Mutating a nanobody against a Runella response regulator

The target was a DNA-binding response regulator from Runella, possibly a single domain of it.

Target sequence: MYMLFIADDHRLFVDGLRFIIDYATDYKLAGVVHNGHEVMPFLKKQPIDVLLLDIDLPGKSGKEVAIEVKRHYPKDELLLVKE

Starting nanobody, numbered sequentially along the chain: QVQLQESGGGLVQAGGSLRLSCAASERTPRILVEGWFRQGPGKEREFAAAIIIPIGRTYYADSVKGRFTISRDNDKNTVYLQMNSLKPDDTAVYYCAALKLGAGLDLSSESDYNYWGQGTQVTVSS

A model of the two together, with the target as the first chain:
Amino acid sequence: MYMLFIADDHRLFVDGLRFIIDYATDYKLAGVVHNGHEVMPFLKKQPIDVLLLDIDLPGKSGKEVAIEVKRHYPKDELLLVKE
Amino acid sequence: QVQLQESGGGLVQAGGSLRLSCAASERTPRILVEGWFRQGPGKEREFAAAIIIPIGRTYYADSVKGRFTISRDNDKNTVYLQMNSLKPDDTAVYYCAALKLGAGLDLSSESDYNYWGQGTQVTVSS
């Protein structure tokens, strides 16, 4: 079981997706945030395996967040930037 | 060790359809993206389609949008590329690729993919 974290501003994304991820994949949804400023605080509190990161986040852009995440979690973090 | 094996290529007339398959040798949740690239005669390899495995979201090159559909069967650990309304310009070697371990910033960039299949030939005659 792998812990998945999603940073994406599409709020309708969350409720249906949790069910699909938990039942149809080897992942469990650890959390979803909708603003780039929320990403690093979440990562400091909870270990994760995979981050799915939208480039077009409100607040701090996904590209900026990706750079910061790679700096602080360089080896065992999976970071995927859409687009 | 992830090994990718393509199948389903062949000769088809323009307007026809083919379905390509890409089977992975092991079921691993660390494969995050599977994609299809293609290389036509005398051309560089180009992106065709990709799927983000955990969420099922799909992406397509403009040249295939509306005609190609990528999908995944998680139970079989297999990704499919359904190709409809084929044109002679779709003639190419089609490669399956996977991103495993590490951040990809551009799903359309072949340099972000760690594992590649051997390729399968698709030939569309007019």

All structures and outcomes described here were predicted by computation, and none was tested in the laboratory.

The first step introduced Y59W/L107E into the nanobody, and its predicted association with the target seemed to deteriorate. Y59 in CDR2 had only grazed target K82, and L107 in CDR3 had no consistent partner. The variant could not be placed reliably on the target, so neither the larger ring nor the new charge could be singled out. The starting design remained the current lead.

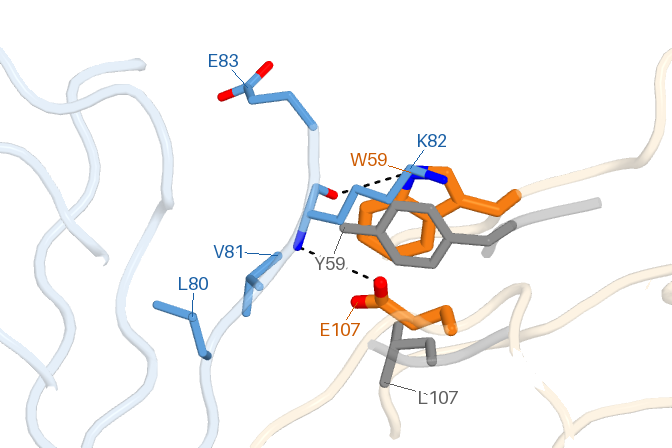
Y59W/L107E near target L80, V81, K82 and E83, with old side chains in gray, new ones in orange and target residues in blue. Each close-up shows one of several predicted models, with close polar atoms joined by dashes; the discussion ignores those that don't recur across predictions.

P29D/R30S/G102V was predicted to be detrimental to binding. In CDR1, P29 and R30 had both rested against target Y2, while G102 in CDR3 lay at the edge of target L78 and L79. Short polar side chains may have covered the tyrosine ring less well, but the variant's position was too uncertain to tell. The mutations were discarded.

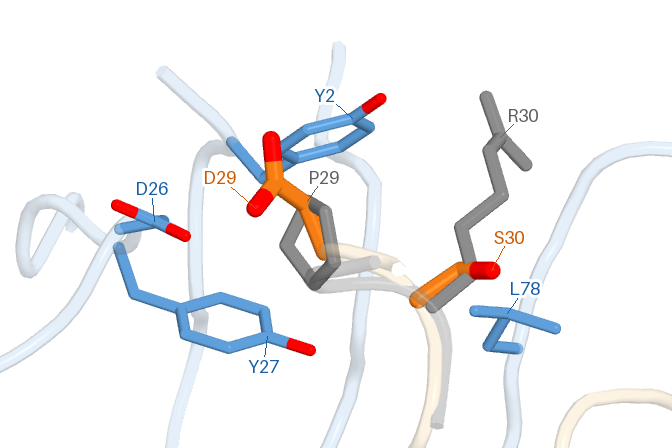
P29D/R30S near target Y2, D26, Y27 and L78, with the variant laid onto the earlier design's pose.

For D106E, no effect on affinity was expected. This CDR3 aspartate had no lasting contact with the target, and glutamate kept its charge while adding one methylene group. No dependable binding geometry emerged, and the lead was unchanged.

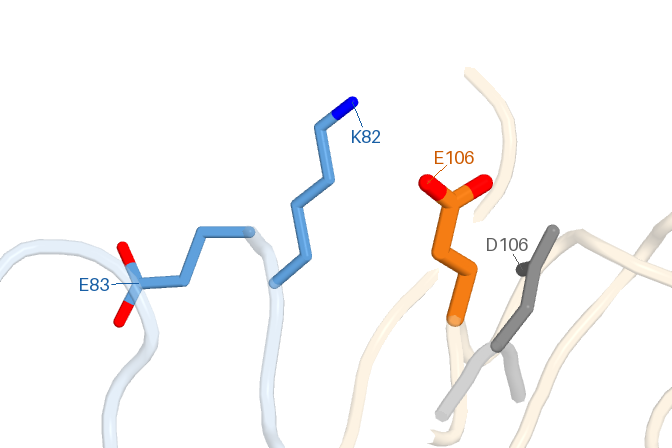
D106E near target K82 and E83.

R27N/I55T likewise brought little change in predicted binding. R27 in CDR1 had formed a salt bridge with target D26, and I55 in CDR2 had lain against target L17 and L52. Removing a charge pair and shrinking a hydrophobic side chain would ordinarily carry a cost, and the variant's uncertain placement left the result unexplained. It was not adopted.

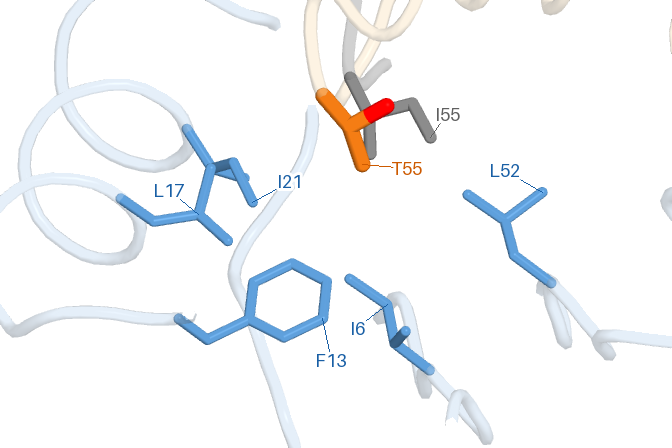
I55T near target I6, F13, L17, I21 and L52.

The nanobody with A103Q/G104M/L107I was predicted to outbind the current lead. In CDR3, A103 had only brushed target K70, and G104 target L79 and L80. Now Q103 packed against target K70 and L78, and the backbone of M104 hydrogen-bonded to that of target L78 and L80. I107, like the leucine before it, had no regular partner. Nanobody L32 gained target E77, while P29 left target Y2. Pairing with the exposed edge of a target strand plausibly anchored the loop, although the credit could not be divided among the mutations. This variant became the lead.

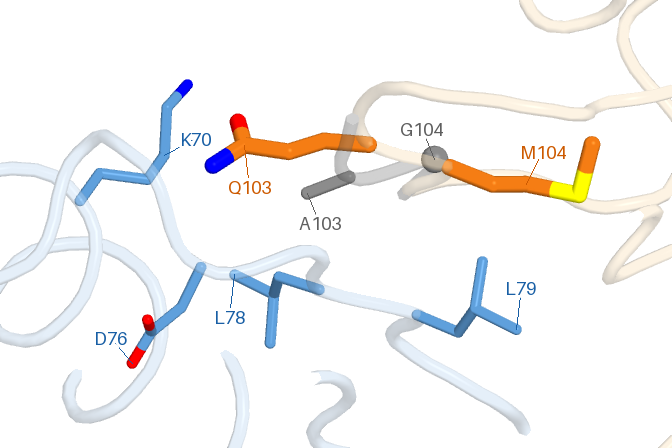
G104M and A103Q near target K70, D76, L78 and L79.

With R57W/L105F, the modelled association seemed to improve. R57 in CDR2 had formed a salt bridge with target D8 and touched F13, whereas W57 lay against target R11, whose long side chain offers a good surface for an indole ring. In CDR3, F105 added target L78 to the L80 contact that leucine had made, and nanobody I52 shifted from target V81 to L79. Together the aromatic residues apparently more than made up for the lost salt bridge, and both were carried forward.

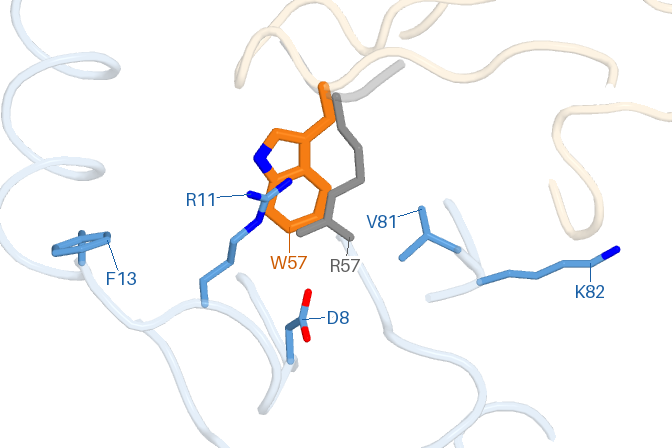
R57W near target D8, R11, F13, V81 and K82.

R30Y was judged likely to be detrimental to binding. In the current lead, R30 both packed against target Y2 and formed a salt bridge with target E77, and tyrosine preserved only the packing. Nanobody P29 gained contacts with target Y2 and Y27, but I55 lost target L17. The loss of the charge pair was a plausible cause, and arginine was retained.

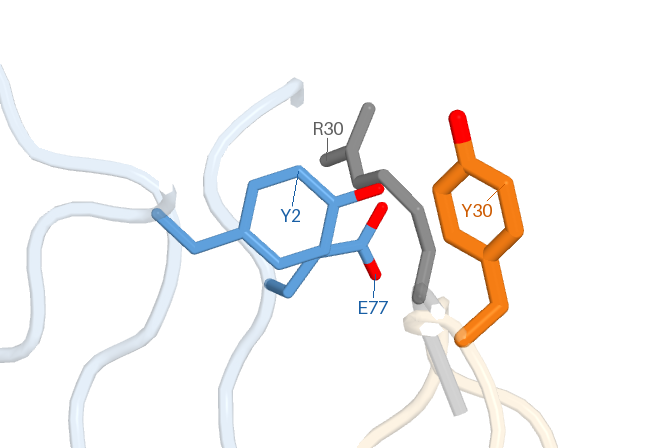
R30Y near target Y2 and E77.

The expected effect of Y59D on affinity was unfavorable. Y59 had lightly touched target V81, K82 and E83, while the shorter aspartate made no sustained contact. CDR1 gained a salt bridge from R27 to target D26 and a backbone hydrogen bond from P29 to target Y27, yet these did not compensate. Even a loosely placed tyrosine thus appeared useful beside the end of the target chain, and it was kept.

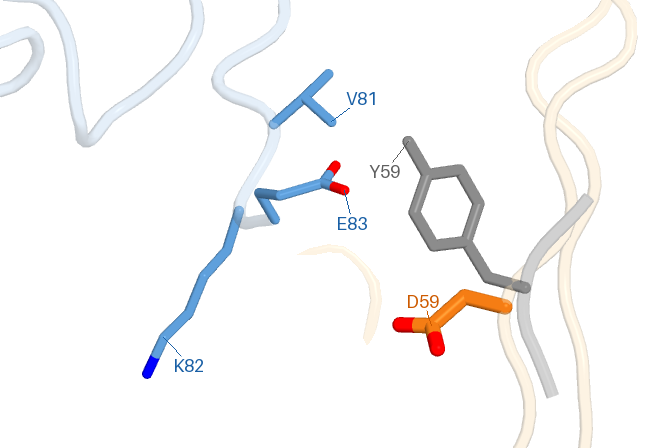
Y59D near target V81, K82 and E83.

L32K produced a decrease in predicted binding. L32 in CDR1 had packed against target V50 and L79, and lysine kept both contacts while adding a salt bridge to target E77. However, nanobody I52 lost target L79 and I55 lost target L17. A charge beside hydrophobic residues is costly to strip of water, which, together with the disturbed CDR2 packing, may have outweighed the new ion pair. Leucine stayed.

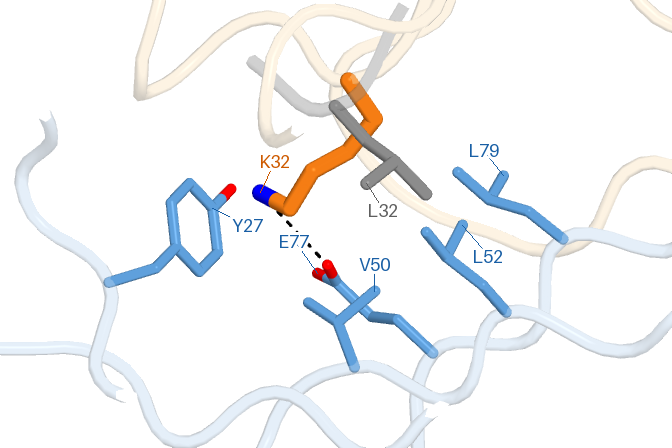
L32K near target Y27, V50, L52, E77 and L79.

The nanobody with P54V was predicted to roughly match the current lead. P54 in CDR2 had rested on target Y27, and valine reached target L4 and T25 as well. Nanobody P29 also gained packing with target Y2 and a backbone hydrogen bond to target Y27. The extra contacts brought no clear benefit, suggesting that either small nonpolar residue would serve, and proline was retained.

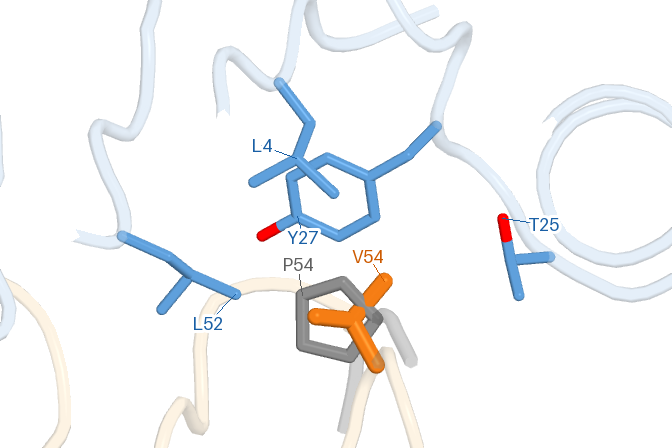
P54V near target L4, T25, Y27 and L52.

With I55L/L101Y, the computed association seemed to weaken. I55 had fitted among target L17, I21 and L52, and leucine kept the latter two while exchanging L17 for I6. In CDR3, the backbone of L101 had hydrogen-bonded to target E77, which Y101 scarcely reached. Either the altered hydrophobic fit or the lost bond could have been responsible, and neither mutation was kept.

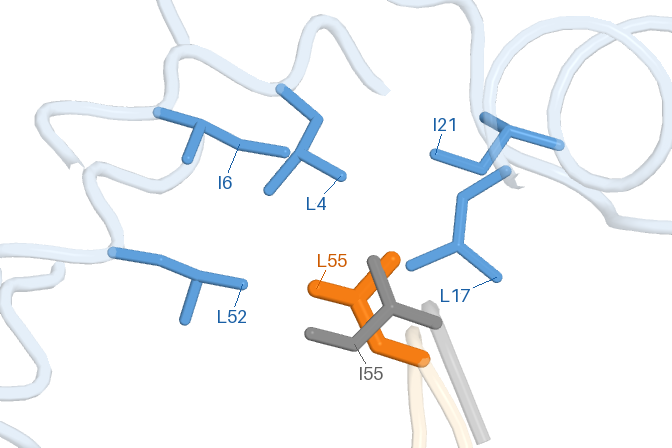
I55L near target L4, I6, L17, I21 and L52.

T28S was predicted to be beneficial for binding. Neither threonine nor serine at this CDR1 position held a contact with the target, so the effect was presumably indirect. Nanobody P29 gained a backbone hydrogen bond to target Y27, L32 gained packing on the same tyrosine, and Q103 paired its backbone with that of target L78. Removing the branched side chain may have let the loop settle more comfortably. The variant became the lead.

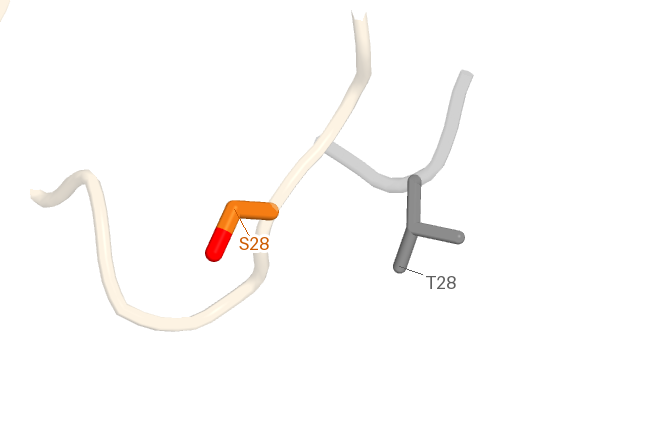
T28S, with the old binder laid onto the new pose and no target residue close enough to be drawn.

The computed effect of F105N on affinity was favorable. By this stage it was the backbone of F105 that bonded to the backbone of target L78 and L80. Asparagine preserved this pairing and added a hydrogen bond from its side chain to the backbone of target L78. Nanobody Q103 gained a bond to the backbone of target P74, while G102 lost one to target E77. A small amide apparently suited the strand edge better than a bulky ring, and N105 was carried forward.

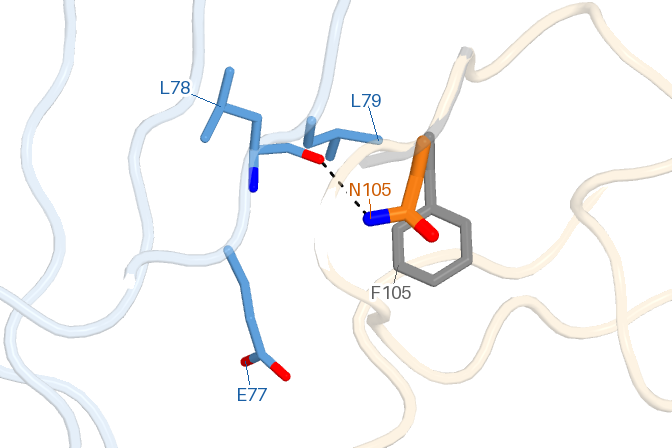
F105N near target E77, L78 and L79.

I52Q caused a large decrease in predicted binding. I52 in CDR2 had packed against target L52 and L79, and with glutamine the nanobody no longer had a well-defined position on the target. An amide set between leucines would give up water without finding hydrogen-bonding partners, which probably explained the size of the loss. Isoleucine was retained.

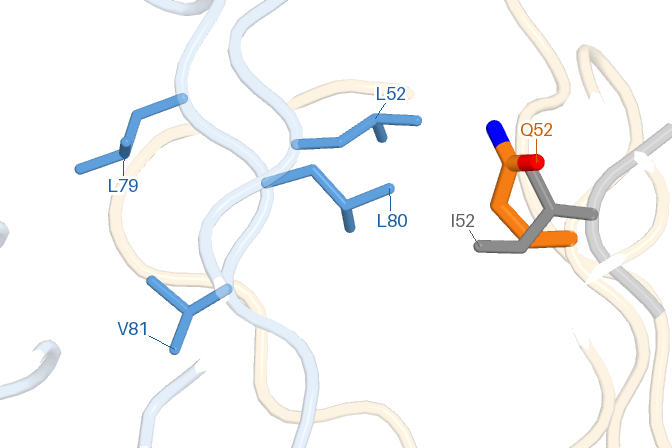
I52Q near target L52, L79, L80 and V81.

The nanobody with I55T/Y59F was expected to underperform the current lead. I55 had packed against target I21, whereas threonine only skimmed the hydrophobic patch around it. Y59 now lay against target R11, V81 and E83, and phenylalanine, lacking the hydroxyl, lost E83. Because I55T had been tolerated alongside R27N in the starting design, the decline could not simply be assigned to threonine. Both mutations were dropped.

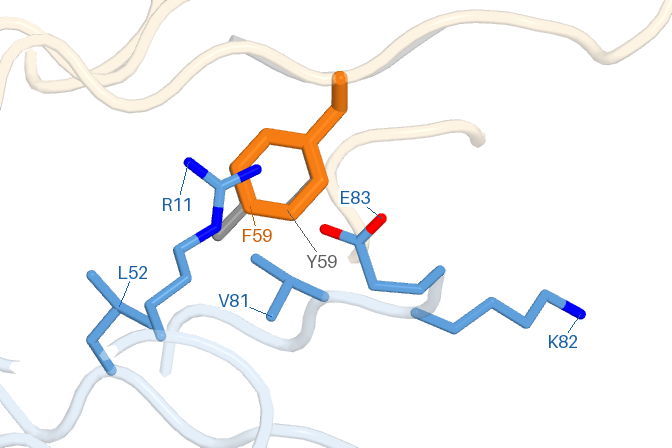
Y59F near target R11, L52, V81, K82 and E83.

With I107W, the predicted association deteriorated sharply. I107 had by now joined the interface, pairing its backbone with target L80 and packing against target V81. Tryptophan made only glancing contacts with these residues and target K82. Although nanobody I55 gained target L17 and L52, P54 lost target T25, and both W57 and T58 lost target R11. The large ring seemed to disrupt the strand pairing and displace CDR2, and it was rejected.

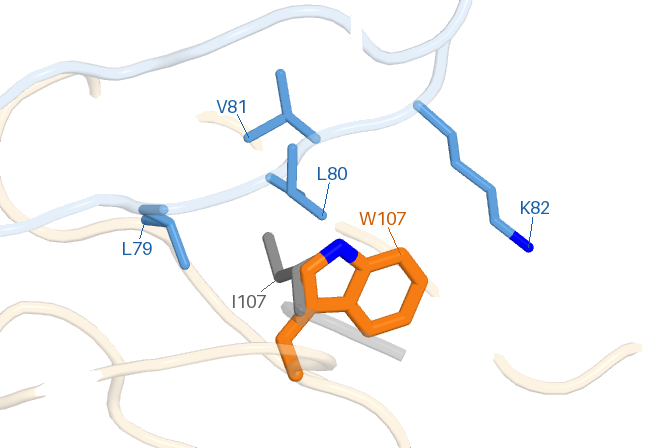
I107W near target L79, L80, V81 and K82.

R30G/M104E was likely, by prediction, to harm binding. Glycine gave up the salt bridge from R30 to target E77 and most of the contact with target Y2, and neighboring P29 lost its hold on target Y2, D26 and Y27. E104 kept methionine's packing against target L78 and L80 and added a salt bridge to target K70. The loosening of CDR1 was the more plausible cause, in keeping with R30Y, but M104E was not examined alone. The lead stood.

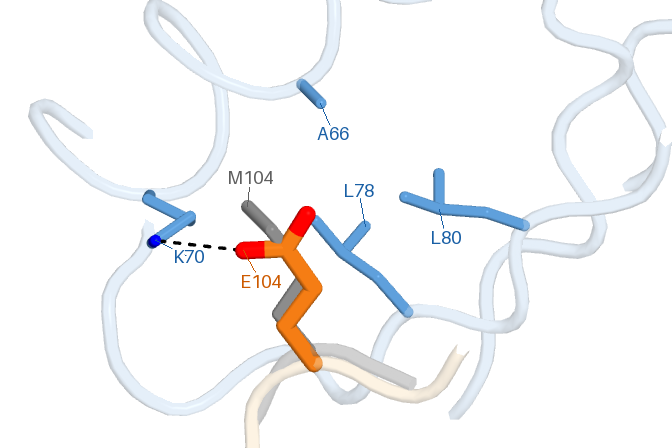
M104E near target A66, K70, L78 and L80.

The expected effect of I52V/Y59R/G102R on affinity was strongly detrimental. V52 kept target L52 and L79 and added V81, while R102 remained as peripheral to target E77 and L78 as glycine had been. R59 formed a salt bridge with target E83 but gave up tyrosine's packing against target R11 and V81. Among other rearrangements, nanobody W57 lost target R11, P54 lost target T25 and R27 lost its salt bridge to target D26. Repulsion between R59 and target R11 may have contributed, but no single mutation could be blamed. None was kept.

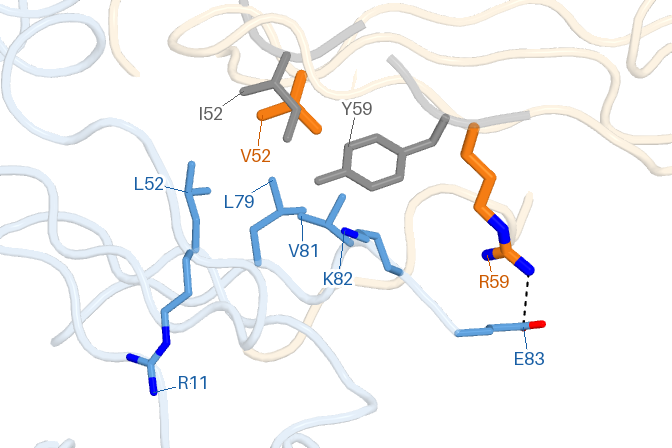
Y59R and I52V near target R11, L52, L79, V81, K82 and E83.

D106E/S108D gave an increase in predicted binding. In CDR3, D106 had grazed target L80, and E106 lightly touched target L79 as well. Position 108 had no persistent partner before or after, so the contacts did not explain the gain. D106E alone had been neutral, but in the starting design, which left its share here unknown. The variant became the lead.

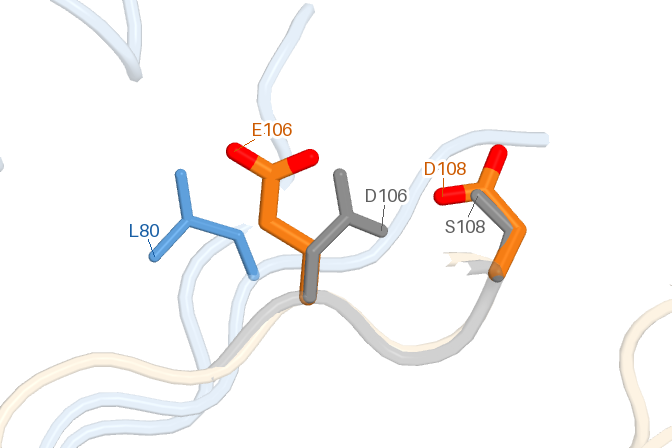
D106E/S108D near target L80.

This last lead was the best design overall. It differed from the start by T28S/R57W/A103Q/G104M/L105N/D106E/L107I/S108D, had a confidently modelled interface and was predicted to bind far better.

Final sequence: QVQLQESGGGLVQAGGSLRLSCAASERSPRILVEGWFRQGPGKEREFAAAIIIPIGWTYYADSVKGRFTISRDNDKNTVYLQMNSLKPDDTAVYYCAALKLGQMNEIDSESDYNYWGQGTQVTVSS

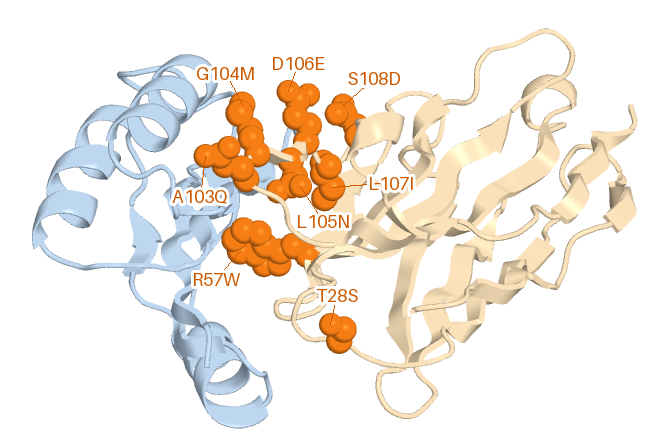
The whole final complex, with the target in pale blue, the nanobody in pale orange and side chains that differ from the start as orange spheres.

The predictions favored a binder whose CDR3 ran along the target strand from L78 to L80, with backbone hydrogen bonds from nanobody positions 103, 105 and 107. Asparagine at 105 reinforced this pairing, and isoleucine at 107 fitted against target V81 far better than tryptophan. Beside the strand, they favored nonpolar residues on a hydrophobic surface: nanobody I52 on target L52 and L79, L32 on target Y27 and L79, and I55 on target I21, with proline or valine at 54.

At one side of this surface, the predictions favored aromatic residues, with nanobody W57 finally settling among target I6, D8, R11, F13, L17 and L52, and Y59 against target R11, V81 and E83. At the other, they favored arginine at 30, covering target Y2 and pairing with target E77, and serine at 28 just outside the interface. They disfavored polar or charged side chains at 32 and 52, excess bulk at 107, and variants that replaced R30 or Y59. New salt bridges did not rescue designs that gave up packing elsewhere.